Fitting a nanobody to a helical site on a Neisseria elongata periplasmic protein

The target, a periplasmic protein from Neisseria elongata or possibly one domain of it, poses a mixed chemical problem. Its helices expose leucines, methionines and alanines among arginines and glutamates, and a neighboring loop carries aspartates. A binder has to cover nonpolar surface while accommodating charges of both signs. Every structure and change in binding described here comes from computation, not experiment.

Target sequence: MSVGCLLPHAAYATPLQDDLIAIRTAMQAELASDRDYGEMNRQAKTFEERLAILCLQQAEAESIVRHLRQIKMHSKEGRTIRDKMAGSFEKISNIMTVGITVKPEDIPAFSTMAENMKTASRETLAVMREYAELAEKHGVANNK

Starting nanobody: EVQLVESGGGLVQAGGSLRLSCVASGIRLSRFSIAWYRQPPGNERDWVATIDIETIKYADSVKGRFTVSRDNAKNTLYLQMNSLEPEDTATYYCWDNSLGIWGQGTLVTVSS

This is the structural model for those sequences.
């Protein structure tokens, strides 16, 4: 049987591991919603309903940015991935902020916003994949 | 808290089929990239398939035999496995490619 006296900081977590755990905790809290924005938009019948959904999405993106930027980081790599994630959600928020002002008859502006959102969403998924791979590499995955 | 729970594993004869399920809680699967992985006994974990918003991709070893699908209403990811072979024997995991969260796994045993 192993000796029961272990040095706490040497045995358990690095500053990067602590940073990655803090980022995941923040993201889990922010993404706990049961909302399916795609389904909500398919069910929306009026421009006002679609605008309300866009406002919810924008508020969520802003909440994510604010939460991530409040985390105290203890490693350069942790700060880098945190800032990439916050920046990607900030781009999404900025696009939604512009989109809230688009009039329903302005089809070109609507089309431009949709294309910008598609691009920004791909970038966000790529950054989140980068986070997930970093967490796995450094033993922060929840699985064994 | 986000959790992923796999089910549907079991013992099956070669040539048979199984459908695995991965049910999510605390996150909407339709918003993220989710993958299936498998870990054969005594070996490293292998990528099987990924579904994201736009695409589905498969490992070469399973193309044509395995199909990934998603039921957004049930917040569930599926892996339909056909023409199973003994080398498909593994613990199958789903993985949230956004938060780095694994399920606990479901064992598939393919006998000759």
């Amino acid at each position: 049987m192993s000796v029961g006296c272990l040095l706490p900081h040497a045995a358990y977590a690095t500053p990067l591991q602590d940073d990655l755990i803090a980022i995941r905790t923040a993201m889990q809290a922010e993404l706990a919603s049961d909302r399916d924005y795609g389904e909500m938009n398919r069910q929306a019948k009026t421009f006002e309903e679609r605008l309300a959904i866009l406002c919810l999405q924008q508020a969520e993106a802003e909440s994510i940015v604010r939460h991530l930027r409040q985390i105290k980081m203890h490693s350069k790599e942790g700060r880098t991935i945190r800032d990439k994630m916050a920046g990607s959600f900030e781009k999404i928020s900025n696009i939604m902020t512009v989109g809230i002002t688009v009039k329903p008859e302005d089809i070109p502006a609507f089309s431009t916003m949709a294309e910008n959102m598609k691009t920004a969403s791909r970038e966000t998924l790529a950054v989140m994949r980068e986070y997930a791979e970093l967490a796995e590499k450094h033993g922060v995955a929840n699985n064994k | 808290e986000v959790q992923l729970v796999e089910s549907g594993g079991g013992l099956v004869q070669a040539g048979g089929s199984l459908r695995l399920s991965c049910v999510a809680s605390g996150i909407r699967l339709s918003r993220f990239s989710i993958a299936w992985y498998r870990q054969p006994p005594g070996n490293e974990r292998d990528w099987v398939a990924t579904i994201d918003i736009e695409t589905i991709k498969y490992a070469d070893s399973v193309k044509g035999r395995f199909t990934v699908s998603r039921d957004n209403a049930k917040n569930t990811l599926y892996l339909q496995m056909n023409s199973l072979e003994p080398e498909d024997t593994a613990t199958y995991y789903c993985w949230d490619n956004s938060l780095g969260i694994w399920g606990q796994g479901t064992l598939v045993t393919v006998s000759s």

Residues are numbered sequentially along each chain, without an antibody numbering scheme. Mutations are always in the nanobody, and each mutant is compared with the parent sequence, the best design up to that point.

The nanobody's Ser98, in CDR3, rests against the target's Met128. What does Ser98Pro do?

Prediction: The mutant scores far below the parent sequence and has no reliable docked structure. Proline restricts the backbone and removes an amide hydrogen, which may distort the loop.

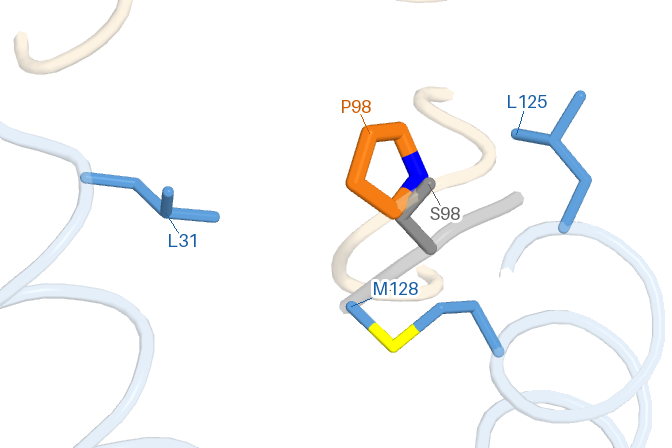
Ser98Pro near the target's Leu31, Leu125 and Met128, with the old side chain gray, the new one orange and target residues blue. Only one of the repeated predictions is pictured each time, with dashes for its possible hydrogen bonds; the text follows the consensus of the predictions, so the two can differ.

In CDR1, Arg31 lies against the target's Tyr37 and forms a salt bridge with its Glu60, while Ser33 grazes its Leu125. How do Arg31Lys and Ser33Leu fare together with Ser98Thr, at the CDR3 contact with Met128?

Prediction: Predicted affinity falls sharply, and the binding mode becomes uncertain. Lysine keeps the charge but has less reach, and the other mutations add bulk; their effects cannot be separated.

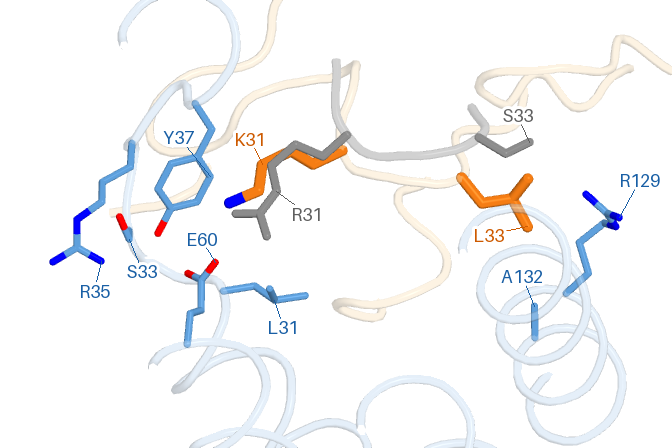
Arg31Lys and Ser33Leu, with target residues including Tyr37, Glu60 and Arg129.

Ile53 in CDR2 contacts the target's Leu125. What happens with the aromatic ring of Ile53Phe?

Prediction: The mutant is superior by the score and becomes the parent sequence. Phe53 keeps the Leu125 contact and also reaches the target's Ser121 and Arg122, so the broader side chain probably covers more of this helix.

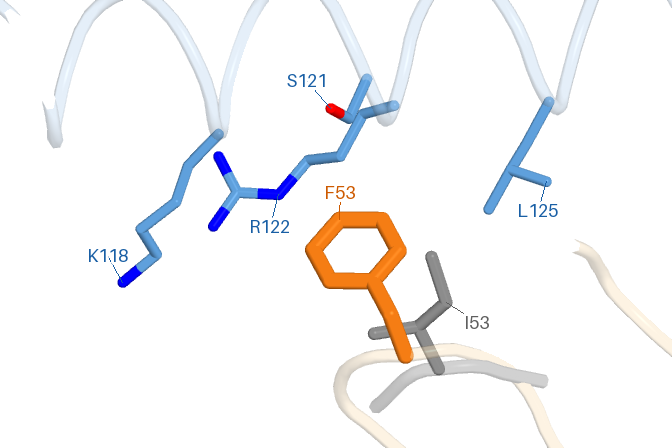
Ile53Phe beside the target's Lys118, Ser121, Arg122 and Leu125.

The nanobody's Ile27, in CDR1, only brushes the target's Leu31. Does Ile27Met make a difference?

Prediction: It is predicted to be helpful and is carried forward. Methionine touches Leu31 just as lightly, but the backbone of framework Val2 gains a hydrogen bond to the target's Gln28. An unbranched side chain may let the region settle differently, though the local contact does not explain the gain.

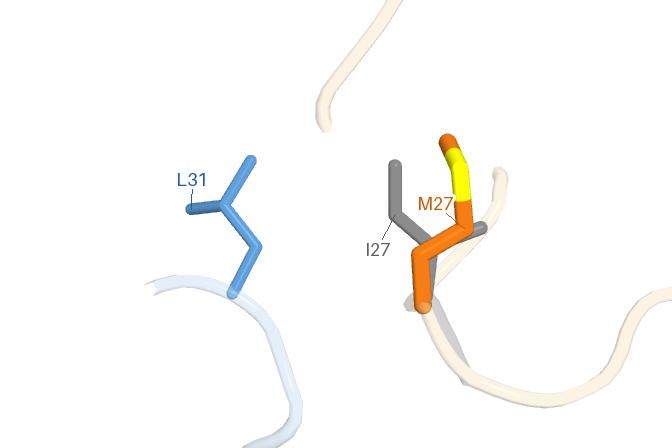
Ile27Met next to the target's Leu31.

In CDR2, Phe53 lies on the target's Ser121 and Leu125, and Glu54 pairs with its Arg122; Asn97 in CDR3 touches its Arg129. What follows from combining Phe53Tyr, Glu54Asp and Asn97Arg?

Prediction: A much weaker binder is expected, with no dependable placement on the target. The added hydroxyl, the shorter acid or a positive charge beside Arg129 could each contribute.

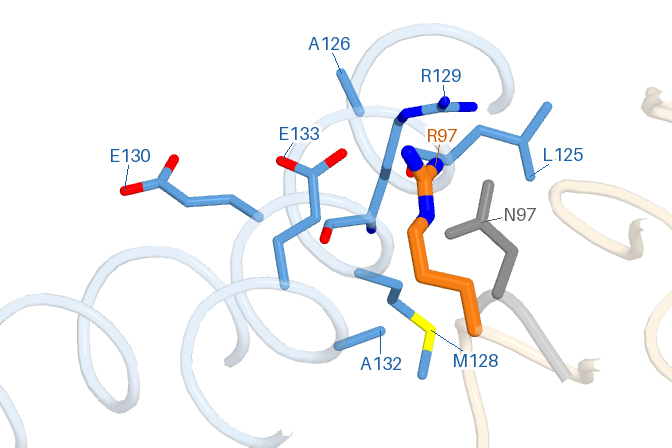
Asn97Arg, laid onto the parent's pose, near target residues including Met128, Arg129 and Glu133.

The backbone of Gly100 in CDR3 hydrogen-bonds to the target's Arg24. How does the methyl group of Gly100Ala affect binding?

Prediction: It is predicted to be harmless but no real improvement, so the parent sequence stays. Ala100 contacts the target's Ala132 and Ala141 and makes a backbone-to-backbone hydrogen bond with its Asn142. Losses may offset this: the nanobody's Val2 and Leu99 give up backbone hydrogen bonds, and its Arg28 loses a salt bridge to the target's Asp34.

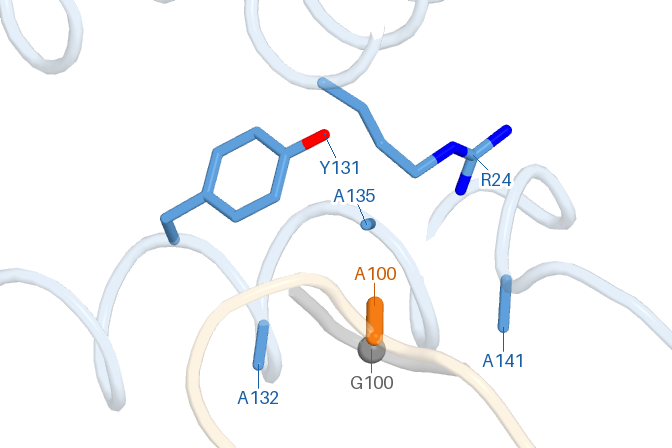
Gly100Ala among target residues including Arg24, Ala132 and Ala141.

Arg31 in CDR1 still pairs with the target's Glu60. What is the effect of Arg31His alone?

Prediction: Predicted affinity drops steeply. Histidine only skims the target's Tyr37 and Leu125, and the Val2 hydrogen bond and Arg28 salt bridge disappear elsewhere in the nanobody. Shorter and mostly uncharged, it is probably unable to engage Glu60.

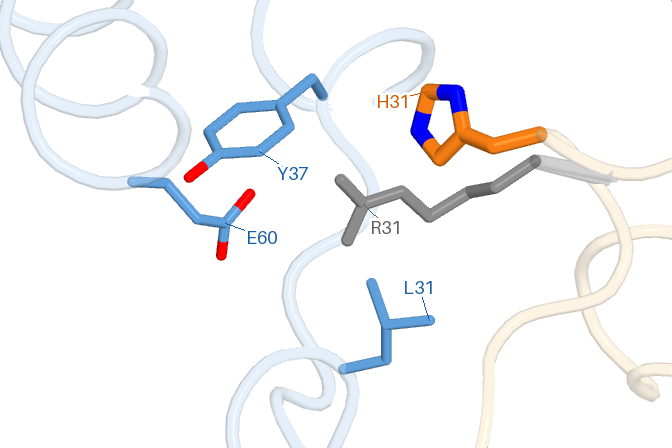
Arg31His with the target's Leu31, Tyr37 and Glu60.

The nanobody's Ser33 in CDR1 has only slight contact with the target's Leu125. Where does Ser33Asn rank?

Prediction: It scores far below the parent sequence, and no convincing complex emerges. Together with the earlier mutant containing leucine here, this suggests limited room, although such slight contact explains little.

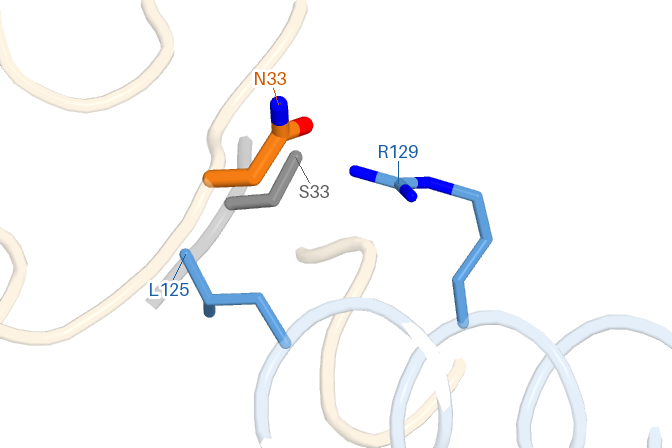
Ser33Asn near the target's Leu125 and Arg129.

Leu99 in CDR3 sits against the target's Met27, and its backbone hydrogen-bonds to the target's Arg24. What does the larger nonpolar side chain of Leu99Phe bring?

Prediction: The mutation is predicted to be very harmful, leaving the docking unresolved. A rigid ring may not fit the space that leucine occupies.

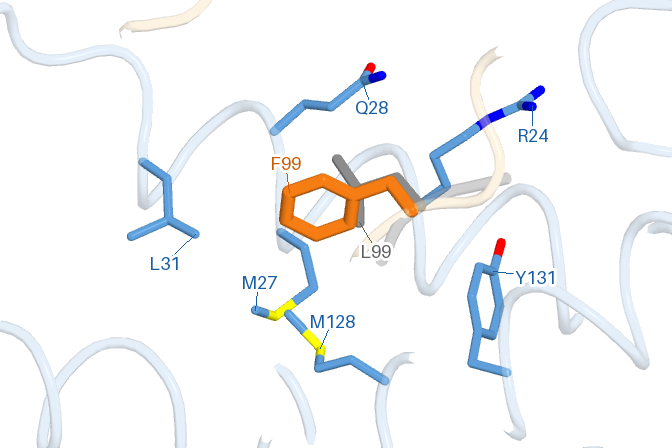
Leu99Phe among target residues including Arg24, Met27 and Met128.

Gly26 in CDR1 lightly touches the target's Gln28, Leu31 and Ala32. How does Gly26Asp compare?

Prediction: It is greatly inferior by the score, without a trustworthy bound structure. The position may lack room for a side chain, or the loop may need a backbone conformation that favors glycine.

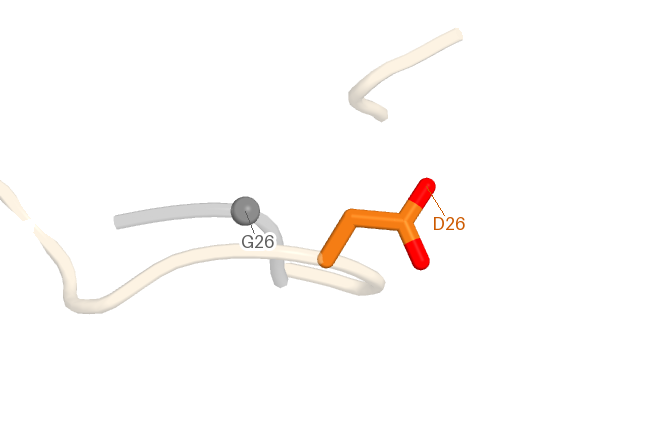
Gly26Asp laid onto the parent's pose, with no target residue close enough to draw.

With the same glycine skimming Gln28, Leu31 and Ala32, what about the uncharged Gly26Phe?

Prediction: This too is expected to bind much more weakly. The ring merely grazes the target's Ala32, while the nanobody's Val2 loses its hydrogen bond and its Phe32 leaves the target's Met128. Since an acid and an aromatic both fare badly, losing glycine itself is the likely problem.

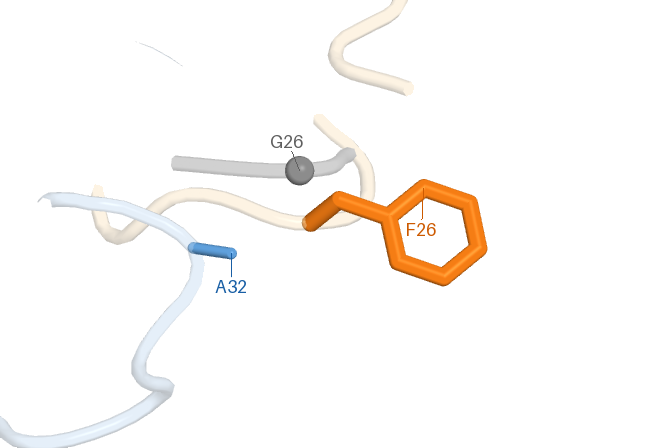
Gly26Phe beside the target's Ala32.

What happens when Arg31Leu puts a hydrocarbon in place of the CDR1 partner of the target's Glu60?

Prediction: The mutant scores far below the parent sequence and cannot be placed with confidence. Leucine offers no charge to Glu60, which again suggests that this salt bridge matters.

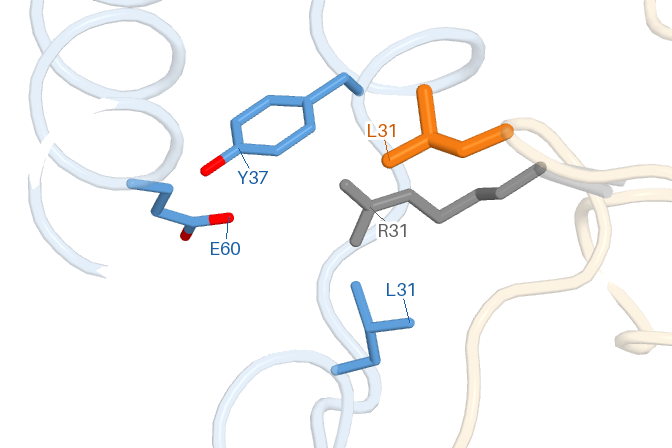
Arg31Leu with the target's Leu31, Tyr37 and Glu60.

Next to that bridging Arg31, the nanobody's Phe32 covers the target's Leu31 and Met128, while Asn97 in CDR3 meets its Arg129. What is the joint effect of Arg31Glu, Phe32Leu and Asn97His?

Prediction: Predicted affinity falls a long way, and the complex is poorly defined. Glutamate could repel Glu60 and leucine offers less surface than phenylalanine, but no single mutation can be blamed.

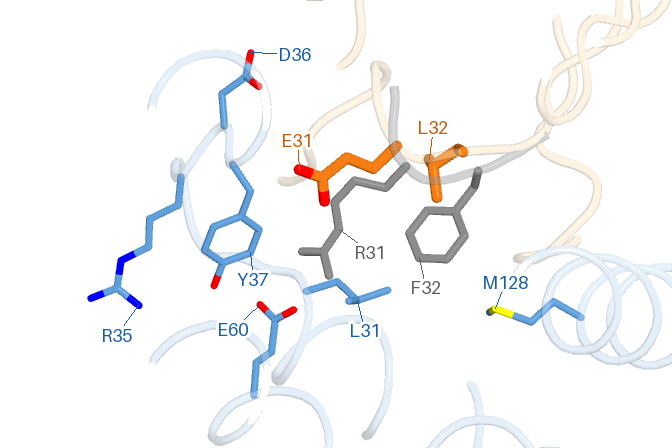
Arg31Glu and Phe32Leu, laid onto the parent's pose, near target residues including Leu31, Glu60 and Met128.

Trp95 in CDR3 leans on the target's Ala132. How does the smaller aromatic of Trp95Tyr perform?

Prediction: It is expected to be a stronger binder and becomes the parent sequence. Tyr95 has only faint contact with Ala132, so added packing does not explain the gain; the smaller ring may ease crowding.

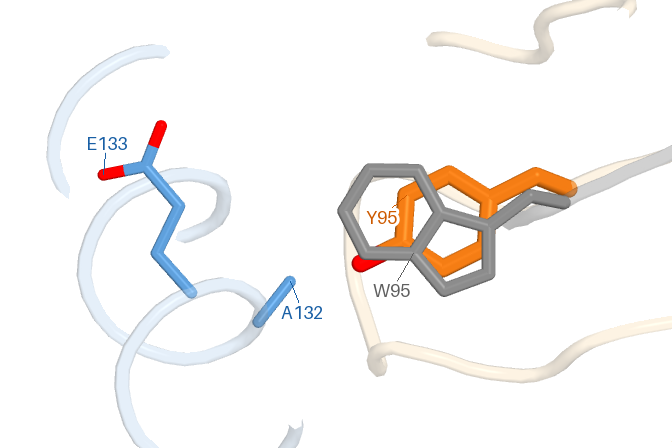
Trp95Tyr near the target's Ala132 and Glu133.

In CDR1, Ser30 brushes the target's Asp36 and Ile34 has no consistent target contact; in CDR3, the Gly100 backbone bonds to the target's Arg24. What do Ser30Asp, Ile34Met and Gly100Ala do together?

Prediction: The mutant scores above the parent sequence, and all three mutations are kept. Ala100 again meets the target's Ala132, Ala141 and Asn142, and the nanobody's Tyr95 gains a hydrogen bond to the target's Glu136, though Leu99 and Trp102 lose backbone hydrogen bonds. Met34 makes no regular contact, and Asp30 sits near Asp36 despite their like charges. Gly100Ala alone was neutral in an earlier parent, so credit belongs to the combination.

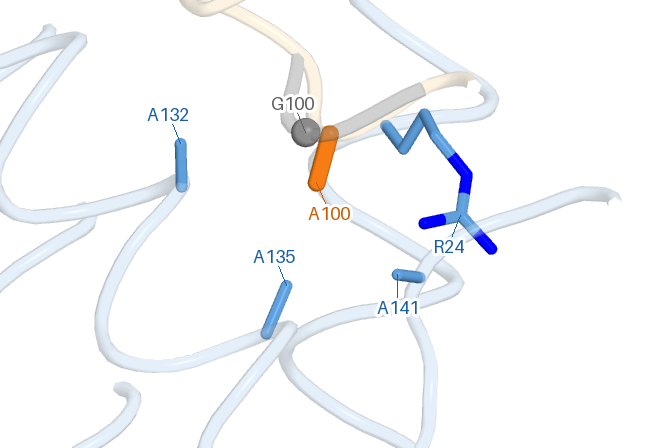
Gly100Ala with the target's Arg24, Ala132, Ala135 and Ala141.

Leu99 in CDR3 now nestles against the target's Arg24, Met27 and Met128. What results from removing its side chain with Leu99Gly?

Prediction: The mutation is predicted to be severely harmful. Glycine just grazes the target's Arg24 and Tyr131, and the nanobody's Val2, Met27 and Glu54 also lose contacts. Given the phenylalanine result, this spot seems to need a nonpolar side chain of about leucine's size.

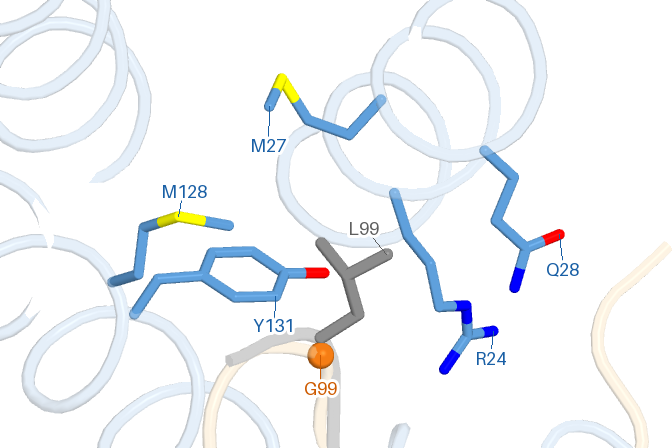
Leu99Gly among target residues including Arg24, Met27, Met128 and Tyr131.

Arg28 in CDR1 lies along the target's Asp34 and Asp36, forming a salt bridge with the latter. How does Arg28Gly fare?

Prediction: Predicted affinity falls, though less than with Leu99Gly, and the parent sequence stays. Glycine retains only a light touch on the target's Leu31. The acidic loop loses its positive partner, which is the likely cause.

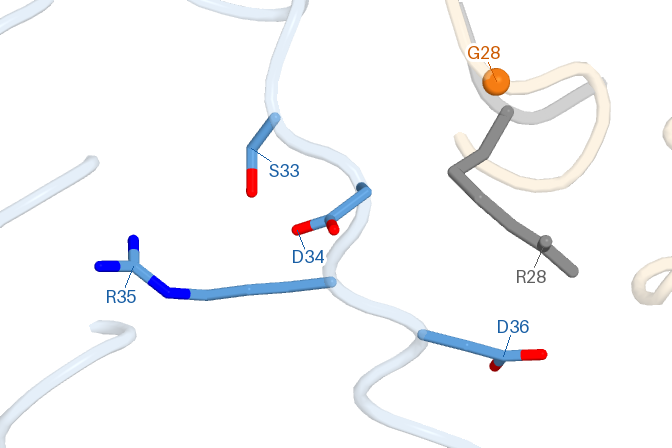
Arg28Gly beside the target's Ser33, Asp34, Arg35 and Asp36.

The best design overall carries Ile27Met, Ser30Asp, Ile34Met, Ile53Phe, Trp95Tyr and Gly100Ala. It scores far above the starting nanobody, and its interface is predicted with confidence.

Final nanobody: EVQLVESGGGLVQAGGSLRLSCVASGMRLDRFSMAWYRQPPGNERDWVATIDFETIKYADSVKGRFTVSRDNAKNTLYLQMNSLEPEDTATYYCYDNSLAIWGQGTLVTVSS

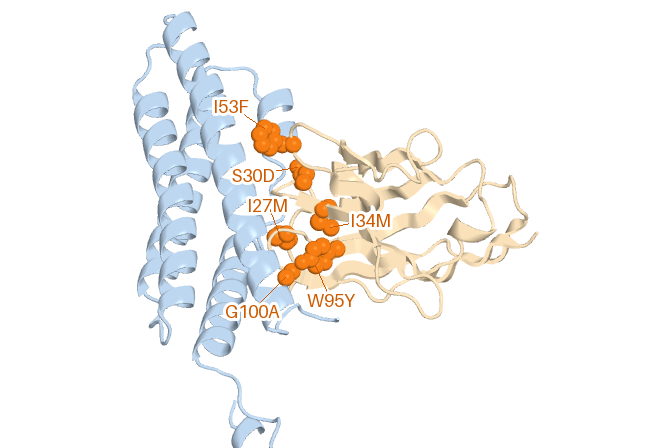
The final complex, with the target pale blue, the nanobody pale orange and side chains that differ from the start as orange spheres.

The predictions favor a binder that covers this target's nonpolar center and matches the charges around it. Nanobody Leu99 fits against the target's Met27 and Met128, and a phenylalanine at binder position 53 spans the target's Ser121, Arg122 and Leu125. Nanobody Phe32 covers the target's Leu31, Phe89, Thr124, Leu125 and Met128, although it is never mutated alone. At the edges, arginines are favored at binder positions 31 and 28, facing the target's Glu60 and its Asp34–Asp36 loop, while the nanobody's Glu54 pairs with the target's Arg122. Tyrosine is preferred to tryptophan at binder position 95 and, like framework Trp102, hydrogen-bonds to the target's Glu136. Methionine is preferred to isoleucine at binder position 27, and alanine is accommodated at 100.

In the binder, the predictions argue against replacing either CDR1 arginine, adding a side chain at Gly26, enlarging Ser33, putting proline at 98, or making Leu99 much larger or smaller.